Researcher: The target is a YbaB/EbfC family DNA-binding protein from Nocardia camponoti, with this sequence: MSAGEWRPDASEEARIEQVNAQMDAIRGSAFAADGSLSIETDLTGRITSLWIAEWAMDQHGPGALARLLRERHSAALRDARQTAENTFEGVRGV

The starting design is an antibody Fv: VH: DVQLQESGPGLVKPSQSLSLTCTVTGYDKSEFFFFNWIRQFPGNKLEWMGYIINNGKTFYNPSLKSRISITRDTSKNQFFLQLNSVTTEDTATYYCAIRSGPFHYWGQGTLVTVSA VL: DIVLTQSPTIMSVSPGEKVTLTCSASSSVDSSYLYWYQQKPGSSPKVWIYSASNLASGVPARFSGSGSGTSYSLTISSMEAEDAASYFCLQLSEDYNTFGGGTKLELK

In silico complex, binder last:
């Protein structure tokens, strides 16, 4: 520990790292009702997986497919946030 | 190509559980599929019971949600239906079906009779 | 939950006549996720029309589909004997799917 500088002790650092690892592992997913695409995100909204069916462009066309992807990305992020709420529900203030 | 076959007992007593297996072959496992259970009552009405998707998430008809379970064993090319606490109103032809966009594939169906 | 209503339950039609089958939804349905199935006795259902208006492979050109929102139709321009079957509409959504009650189409 540097002189004149305060740091968390090793126990606090381990707890912080464990929570961060749990949050980093959380994923949310969503899919189009017809199976034309599937998307997965982390809690920050980064796309961690995206799959688009070969037939999706023919079914939807480029404009509709783009709108669907954007909406399903938002749904995947909501799913990730719900998973986080469920995972950490016991840490709410009681 | 894609083939589906339902298997399981054709007679179940009231209050017991109905369990069915669907064996699915010939589909492209890299594509996204919905693995469905659907039943058809005497009188021809179809009811969607639920599905499981590639990542194992399940979705159920709200009318059945308290007593239905759908699971999948990808290594055996199978997915399963369990319906608990059956009554005579659960007598129907049960189909397994998979779909991806315009491509829908159904088994032949199996009649399950719920009777004392 | 969306309820799909098909009427009439049974329709008898002479060869060569135009047929219109209807599917009404209790609330708006995305037409991209509205399907029609054909089922003949002793067989499982087959997708007939997908995304409200697209014919499945092998479906005769005399069939067409139309509609949006809460009102959808399957039309046969000229009835043929092989068209006698039960027809069901189906809607797809994220959390659940719903079948219509079906219309049995009979040849007079």
């Amino acid at each position: 520990m540097s002189a004149g500088e305060w740091r968390p002790d090793a126990s606090e650092e381990a707890r912080i790292e464990q929570v961060n690892a749990q949050m980093d592992a959380i994923r949310g997913s969503a899919f189009a009702a017809d199976g034309s695409l599937s998307i997965e995100t982390d809690l920050t909204g980064r796309i961690t997986s995206l799959w688009i069916a070969e037939w999706a462009m023919d079914q939807h066309g480029p404009g509709a497919l783009a709108r669907l992807l954007r909406e399903r990305h938002s749904a995947a992020l909501r799913d990730a946030r719900q998973t986080a709420e469920n995972t950490f529900e016991g840490v709410r203030g009681v | 190509d894609v083939q589906l076959q339902e298997s399981g007992p054709g007679l179940v007593k009231p209050s017991q559980s109905l369990s069915l297996t669907c064996t699915v072959t010939g589909y492209d496992k890299s594509e996204f599929f919905f693995f469905n259970w659907i039943r058809q009552f005497p009188g021809n009405k179809l009811e969607w019971m639920g599905y499981i998707i590639n990542n194992g998430k399940t979705f159920y008809n709200p009318s059945l949600k308290s007593r239905i379970s759908i699971t999948r064993d990808t290594s055996k090319n199978q997915f399963f239906l369990q319906l608990n606490s059956v009554t005579t109103e659960d007598t129907a032809t049960y189909y397994c079906a998979i779909r991806s966009g315009p491509f829908h594939y159904w088994g032949q169906g199996t009649l399950v009779t719920v009777s004392a | 939950d969306i309820v799909l209503t098909q009427s009439p339950t049974i329709m008898s039609v002479s060869p060569g006549e135009k047929v219109t089958l209807t599917c009404s939804a209790s609330s708006s349905v995305d037409s991209s996720y509205l399907y029609w199935y054909q089922q003949k006795p002793g067989s499982s259902p087959k997708v007939w029309i997908y995304s409200a208006s697209n014919l499945a492979s092998g479906v005769p050109a005399r069939f067409s589909g139309s509609g949006s929102g809460t009102s959808y139709s399957l039309t046969i321009s000229s009835m043929e004997a092989e068209d006698a079957a039960s027809y069901f509409c189906l809607q797809l959504s994220e959390d659940y799917n719903t079948f219509g009650g079906g219309t049995k189409l009979e040849l007079k």

How does it sit on the target?

Modeller: Every structure and outcome here is a computed prediction, and real binding may differ. Binder residues carry H: or L: for the heavy or light chain, target residues have no prefix, and numbering is sequential along each chain.

H:F32, H:F34, H:Y51, H:I53 and H:F59 gather around F31 on a target strand. In the adjoining loop, H:R99 and H:G101 hydrogen bond to the backbone of A33 and D34, respectively, while L:Y33 and L:L92 rest against A33. Salt bridges join H:K57 to D79 and L:E94 to R72.

Researcher: What happens with H:S100F in CDR-H3 and L:L92W in CDR-L3?

Modeller: The variant ranks worse than the starting design, which remains the incumbent. The phenylalanine lies against W55, which serine only grazes, but the tryptophan loses most of leucine's contact with A33. That spot may be unsuited to so bulky a ring.

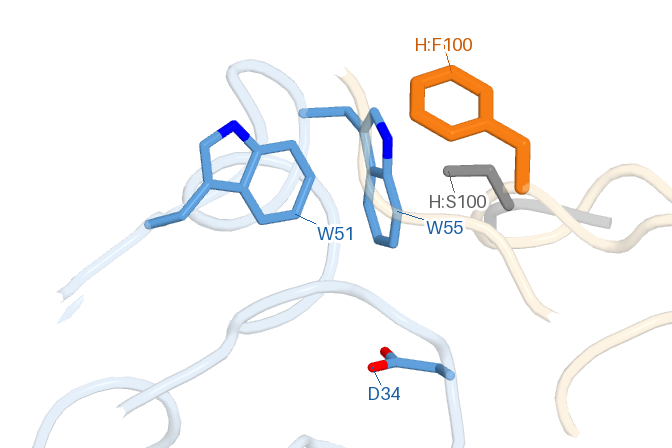
H:S100F beside D34, W51 and W55, with the old side chain gray, the new one orange and target residues blue. Dashes in these pictures mark polar contacts in a single prediction; the discussion ignores those that don't recur across predictions.

Researcher: And H:I53W in CDR-H2 with L:Y33L in CDR-L1?

Modeller: Predicted affinity is about unchanged, so neither is kept. H:W53 retains F31 and adds a hydrogen bond to S38, while L:L33 covers A33 and D34 as tyrosine does. New hydrogen bonds also reach W51 and S29. However, H:F32 and H:F34 lose some packing and H:E31 approaches the like-charged E54, so gains and losses may cancel.

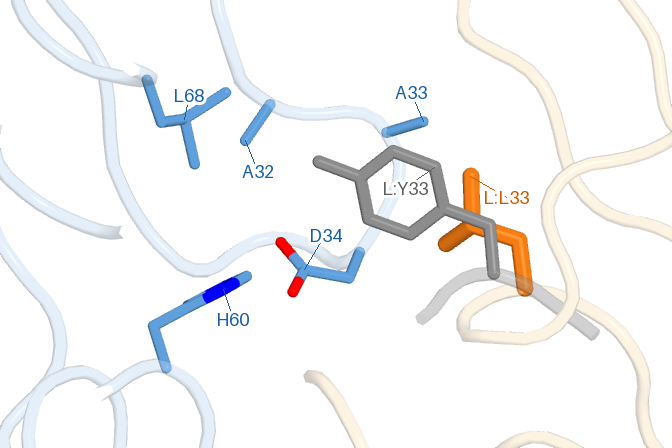
L:Y33L with target residues A33, D34, H60 and L68.

Researcher: What about H:E31W in CDR-H1 with L:Y33K?

Modeller: This pair is predicted to weaken binding. H:W31 settles against W51 and W55, which glutamate hardly reaches. Yet L:K33 keeps only A33, forming no salt bridge with D34, and H:F32 and H:F34 lose G35 and D34, respectively. Thinner coverage of the target loop may outweigh the added aromatic contact.

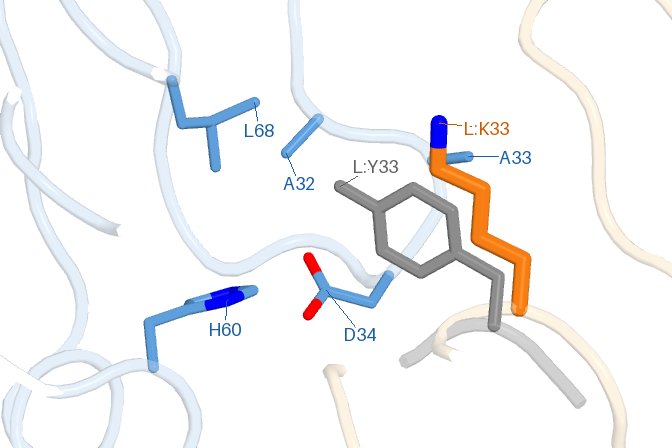
L:Y33K beside the target loop residues A32, A33 and D34.

Researcher: How does H:S100N fare alongside L:S32V in CDR-L1?

Modeller: It ranks about level with the incumbent, which stays. Asparagine hydrogen bonds to W55 and lies against it, and valine meets H60, where both serines make only glancing contact. The contacts do not explain why these additions bring no gain.

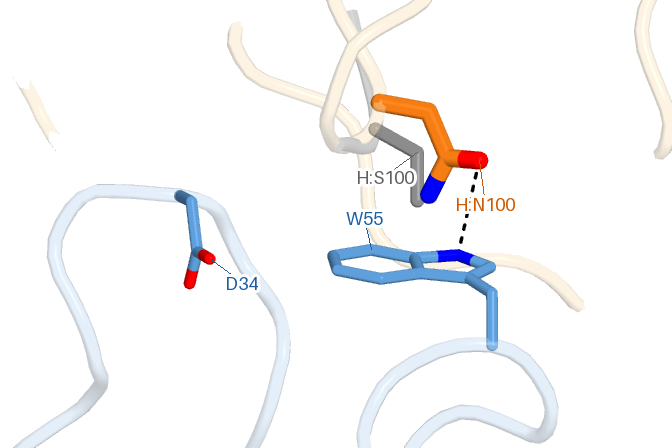
H:S100N with target residues D34 and W55.

Researcher: Suppose the substitutions are H:F34I in CDR-H1 and H:P102V in CDR-H3?

Modeller: Predicted affinity holds roughly steady, and the incumbent is retained. Isoleucine keeps F31 but gives up the ring's reach across A33, D34 and G35. Valine loses proline's contact with W55 and just brushes Q59. Hydrophobic contact with F31 may be the main job of H:F34.

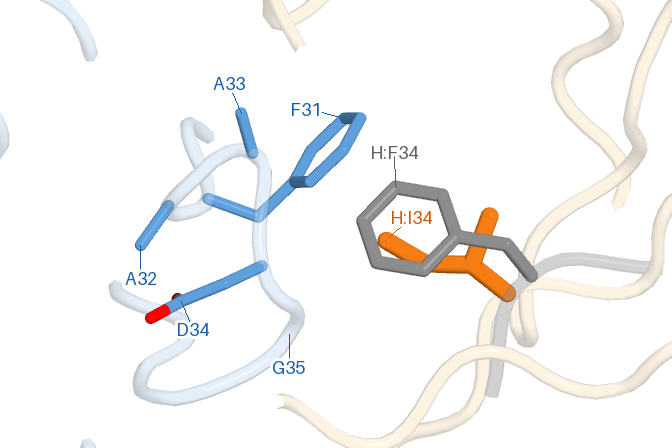
H:F34I beside the target stretch from F31 to G35.

Researcher: What comes of H:I53Y with H:P102W?

Modeller: Predicted affinity decreases. Tyrosine keeps F31 and adds S38, but H:W102 leaves W55 and finds no stable partner. As in the H:I53W variant, H:F32 and H:F34 lose packing, suggesting that a large ring at H:53 disturbs its neighbours. Either substitution could account for the decline.

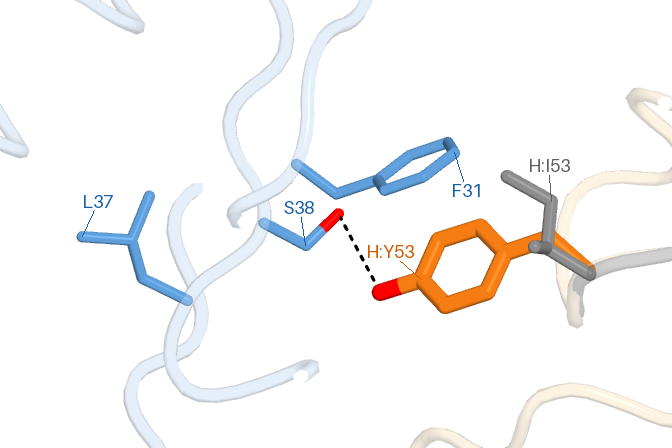
H:I53Y with target residues F31, L37 and S38.

Researcher: And H:S100K with H:F103Y, both in CDR-H3?

Modeller: That variant ranks worse. The original residues lightly touch W55, whereas neither replacement holds on to the target. The backbone hydrogen bond between H:G101 and D34 disappears, along with H:F34's packing on A33 and D34. The pair probably unsettles how CDR-H3 meets the target loop.

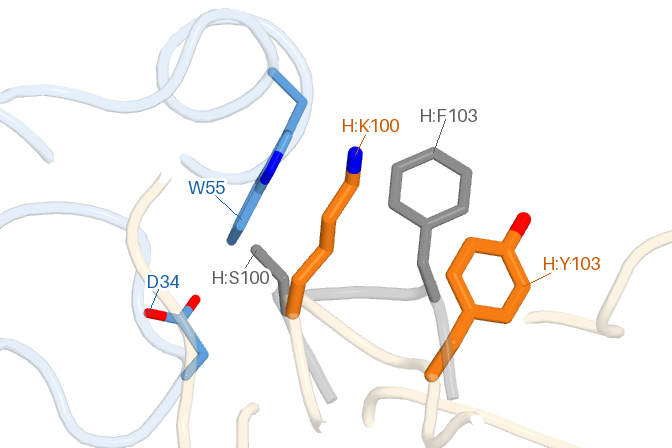
H:S100K and H:F103Y with target residues D34 and W55.

Researcher: What do H:F32T in CDR-H1 and L:S32H do?

Modeller: Together they are predicted to weaken binding. Histidine gains packing against H60 and a hydrogen bond to the Q59 backbone. Threonine keeps F31 and W51 but loses G35 and S38, while H:F34 comes away from F31, A33 and D34. The H:F32 ring may therefore support the surrounding cluster as well as making its own contacts.

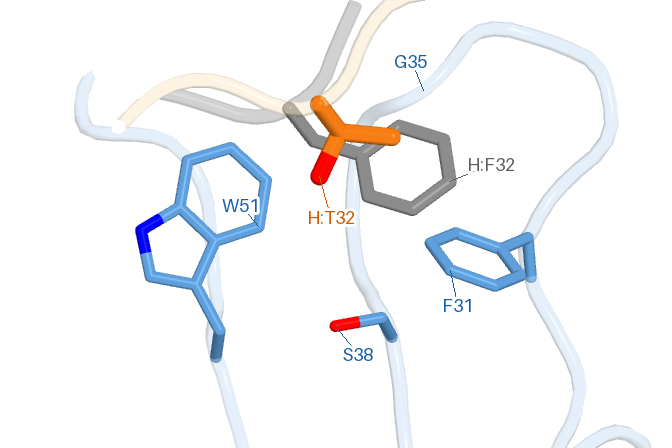
H:F32T among target residues F31, G35, S38 and W51.

Researcher: How about L:Y33R with L:S93A in CDR-L3?

Modeller: Predicted affinity decreases. Alanine skims A33 much as serine does, while arginine keeps A33 but loses tyrosine's contact with D34. This echoes lysine at the same position: placing a positive charge near an aspartate does not ensure the geometry for a salt bridge.

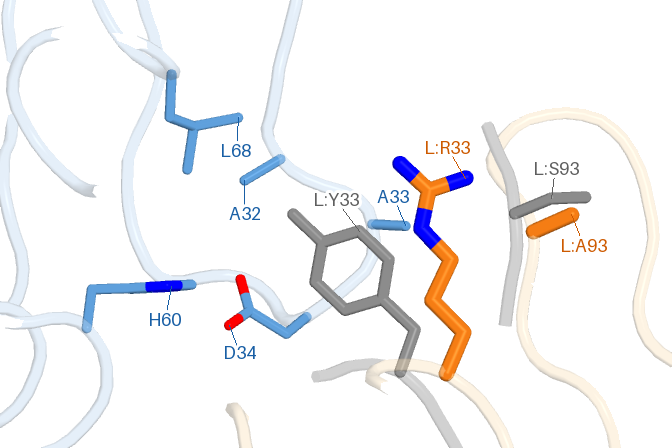
L:Y33R and L:S93A beside target residues A32, A33 and D34.

Researcher: Where does L:S51N in CDR-L2 with L:L92M rank?

Modeller: It ranks worse than the incumbent. Asparagine loses serine's hydrogen bond to Q59, and methionine scarcely meets A33, against which leucine packs. Both preserve the general chemistry, so side-chain length and shape may be what matter here.

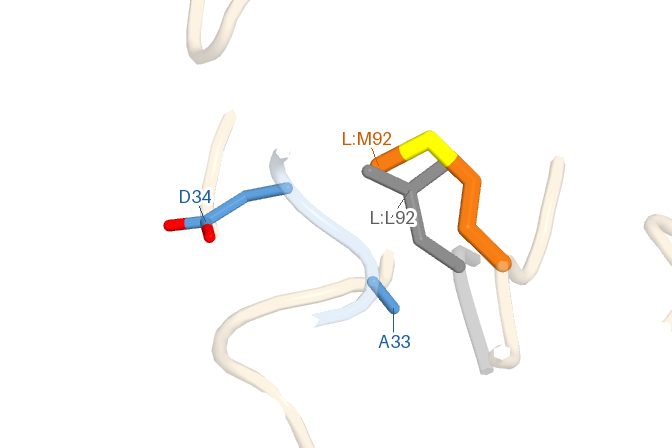
L:L92M with target residues A33 and D34.

Researcher: What is the effect of H:Y51D in CDR-H2 with H:S100T?

Modeller: There is little change in predicted affinity, and neither is adopted. Aspartate gives up tyrosine's contact with F31, while threonine remains at the fringe of D34 and W55 and also grazes G35. H:Y51 seems to be a dispensable member of the cluster, at least in this pairing.

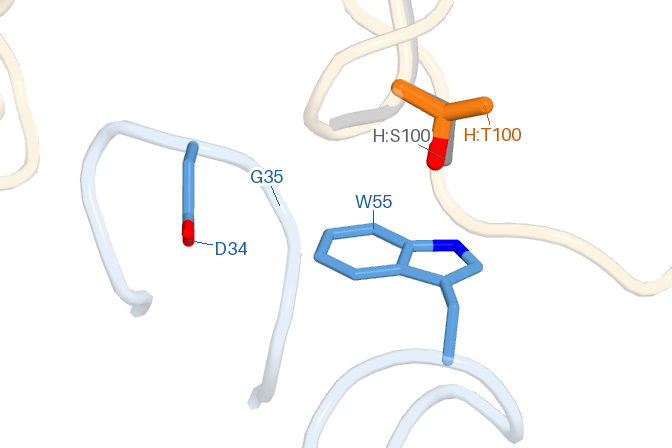
H:S100T beside target residues D34, G35 and W55.

Researcher: And H:F34D with H:N55R in CDR-H2?

Modeller: The variant ranks worse. In the incumbent, H:F34 spans F31 and the target loop, and H:N55 lightly touches S29. The variant cannot be placed reliably on the target, so its contacts are unknown. Since isoleucine is tolerated at H:34, burying a charge there is a plausible cause, though the arginine may contribute.

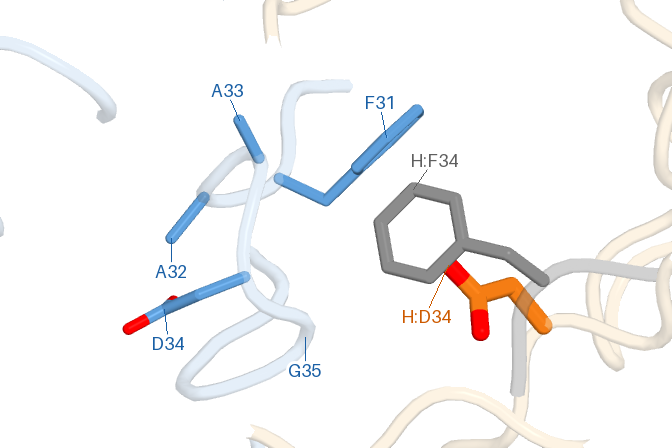
H:F34D with target residues F31, A33, D34 and G35.

Researcher: What follows from H:F59T in CDR-H2 with H:P102G?

Modeller: The ranking is about the same, so the starting design is still the incumbent. The smaller residues lose their contacts with F31 and W55, respectively. Meanwhile H:S100 gains a hydrogen bond to W55 and L:L92 reaches D34, which may compensate.

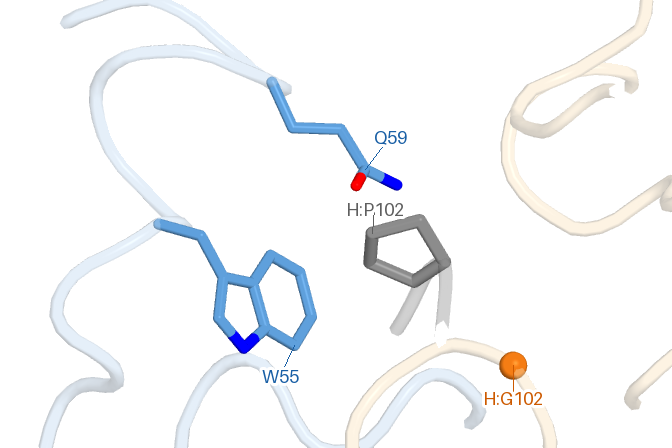
H:P102G with target residues W55 and Q59.

Researcher: How does H:E31I with L:S32T compare?

Modeller: It ranks better and becomes the incumbent, carrying both substitutions forward. Isoleucine rests against W51, where glutamate makes only marginal contact, and a hydrophobic side chain plausibly suits that indole better than a carboxylate does. Threonine brushes D34 and Q59 in addition to H60. The W51 contact is the clearer change, but neither substitution is tested alone.

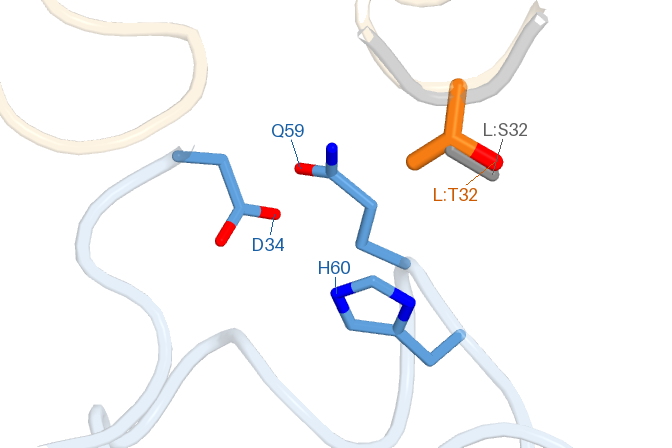
L:S32T with target residues D34, Q59 and H60.

Researcher: On that background, what about H:S100N with L:V29I in CDR-L1?

Modeller: The pair is predicted to strengthen binding, and both substitutions join the incumbent. Where serine only skirts the target, asparagine packs against W55 and hydrogen bonds to both W55 and the G35 backbone. Its amide can both donate and accept, which suits such a bridge. The G35 bond is absent from the earlier H:S100N variant, which may explain the different outcome, though the background and partner also differ. Neither valine nor isoleucine at L:29 makes lasting target contact, but an indirect effect is possible. L:E94 also gains contact with F31.

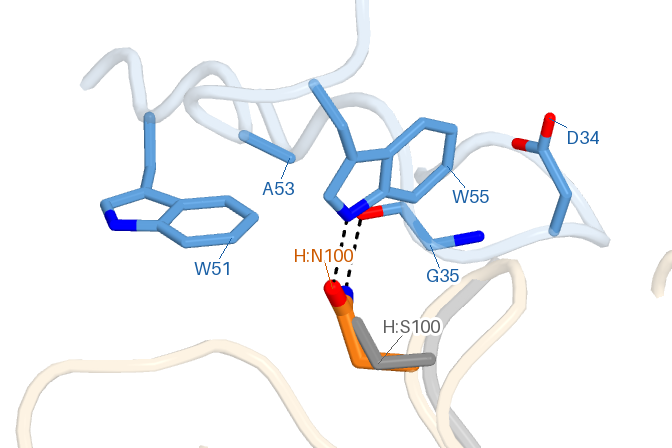
H:S100N among target residues D34, G35, W51 and W55.

Researcher: And H:K57R with H:F59Y, both in CDR-H2?

Modeller: Predicted affinity is essentially unchanged, and the incumbent stands. Arginine reproduces lysine's hydrogen bond to S29 and salt bridge with D79, while tyrosine meets F31 as phenylalanine does. Similar chemistry appears to do the same job.

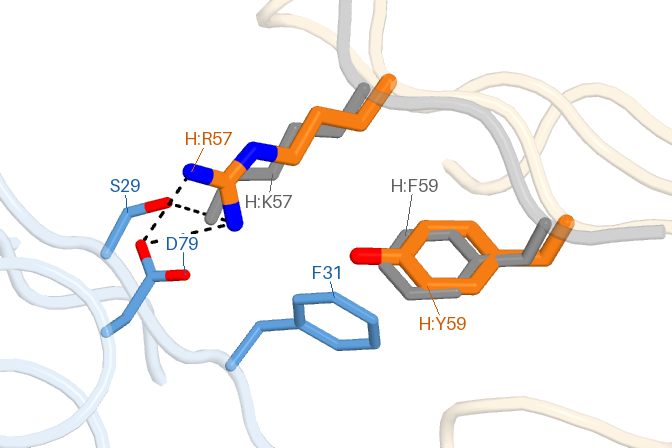
H:K57R and H:F59Y with target residues S29, F31 and D79.

Researcher: Which design is best overall?

Modeller: The one carrying H:E31I, H:S100N, L:V29I and L:S32T. It ranks far better than the start, and its predicted interface is moderately confident. Its sequence is: VH: DVQLQESGPGLVKPSQSLSLTCTVTGYDKSIFFFFNWIRQFPGNKLEWMGYIINNGKTFYNPSLKSRISITRDTSKNQFFLQLNSVTTEDTATYYCAIRNGPFHYWGQGTLVTVSA VL: DIVLTQSPTIMSVSPGEKVTLTCSASSSIDSTYLYWYQQKPGSSPKVWIYSASNLASGVPARFSGSGSGTSYSLTISSMEAEDAASYFCLQLSEDYNTFGGGTKLELK

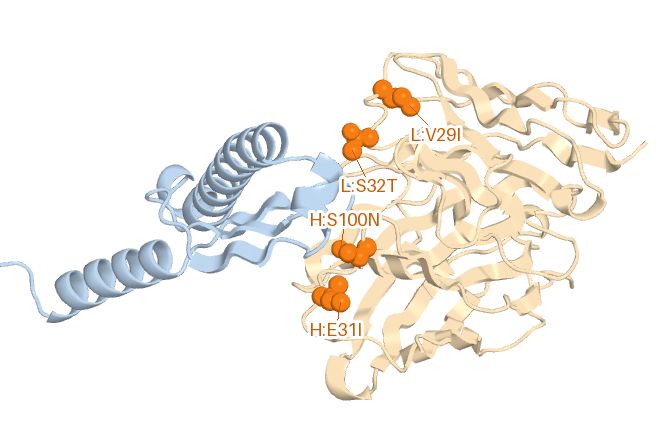
The whole final complex, with the target pale blue, the binder pale orange and side chains that differ from the start as orange spheres.

Researcher: What does this target want from a binder?

Modeller: The predictions favor hydrophobic cover over F31 and W51, with an aromatic ring at H:32, a nonpolar side chain at H:34 and isoleucine at H:31. Along the A33 to G35 loop, they favor hydrogen bonds to the target backbone from H:R99, H:G101 and an asparagine at H:100 that also reaches W55. Around this core, the best design keeps uncharged packing at L:33, leucine at L:92, small hydroxyl side chains at L:32 and L:51, a positive charge at H:57 facing D79, and a negative one at L:94 facing R72.

Because the substitutions come in pairs, the cautions are inferences. The predictions disfavor aspartate at H:34, shrinking H:F32 to threonine, positive charges near D34 at L:33 or H:100, and large rings at H:100, H:102 or L:92. Added contact at the edges tends not to pay when coverage of F31 and its neighbouring loop is lost.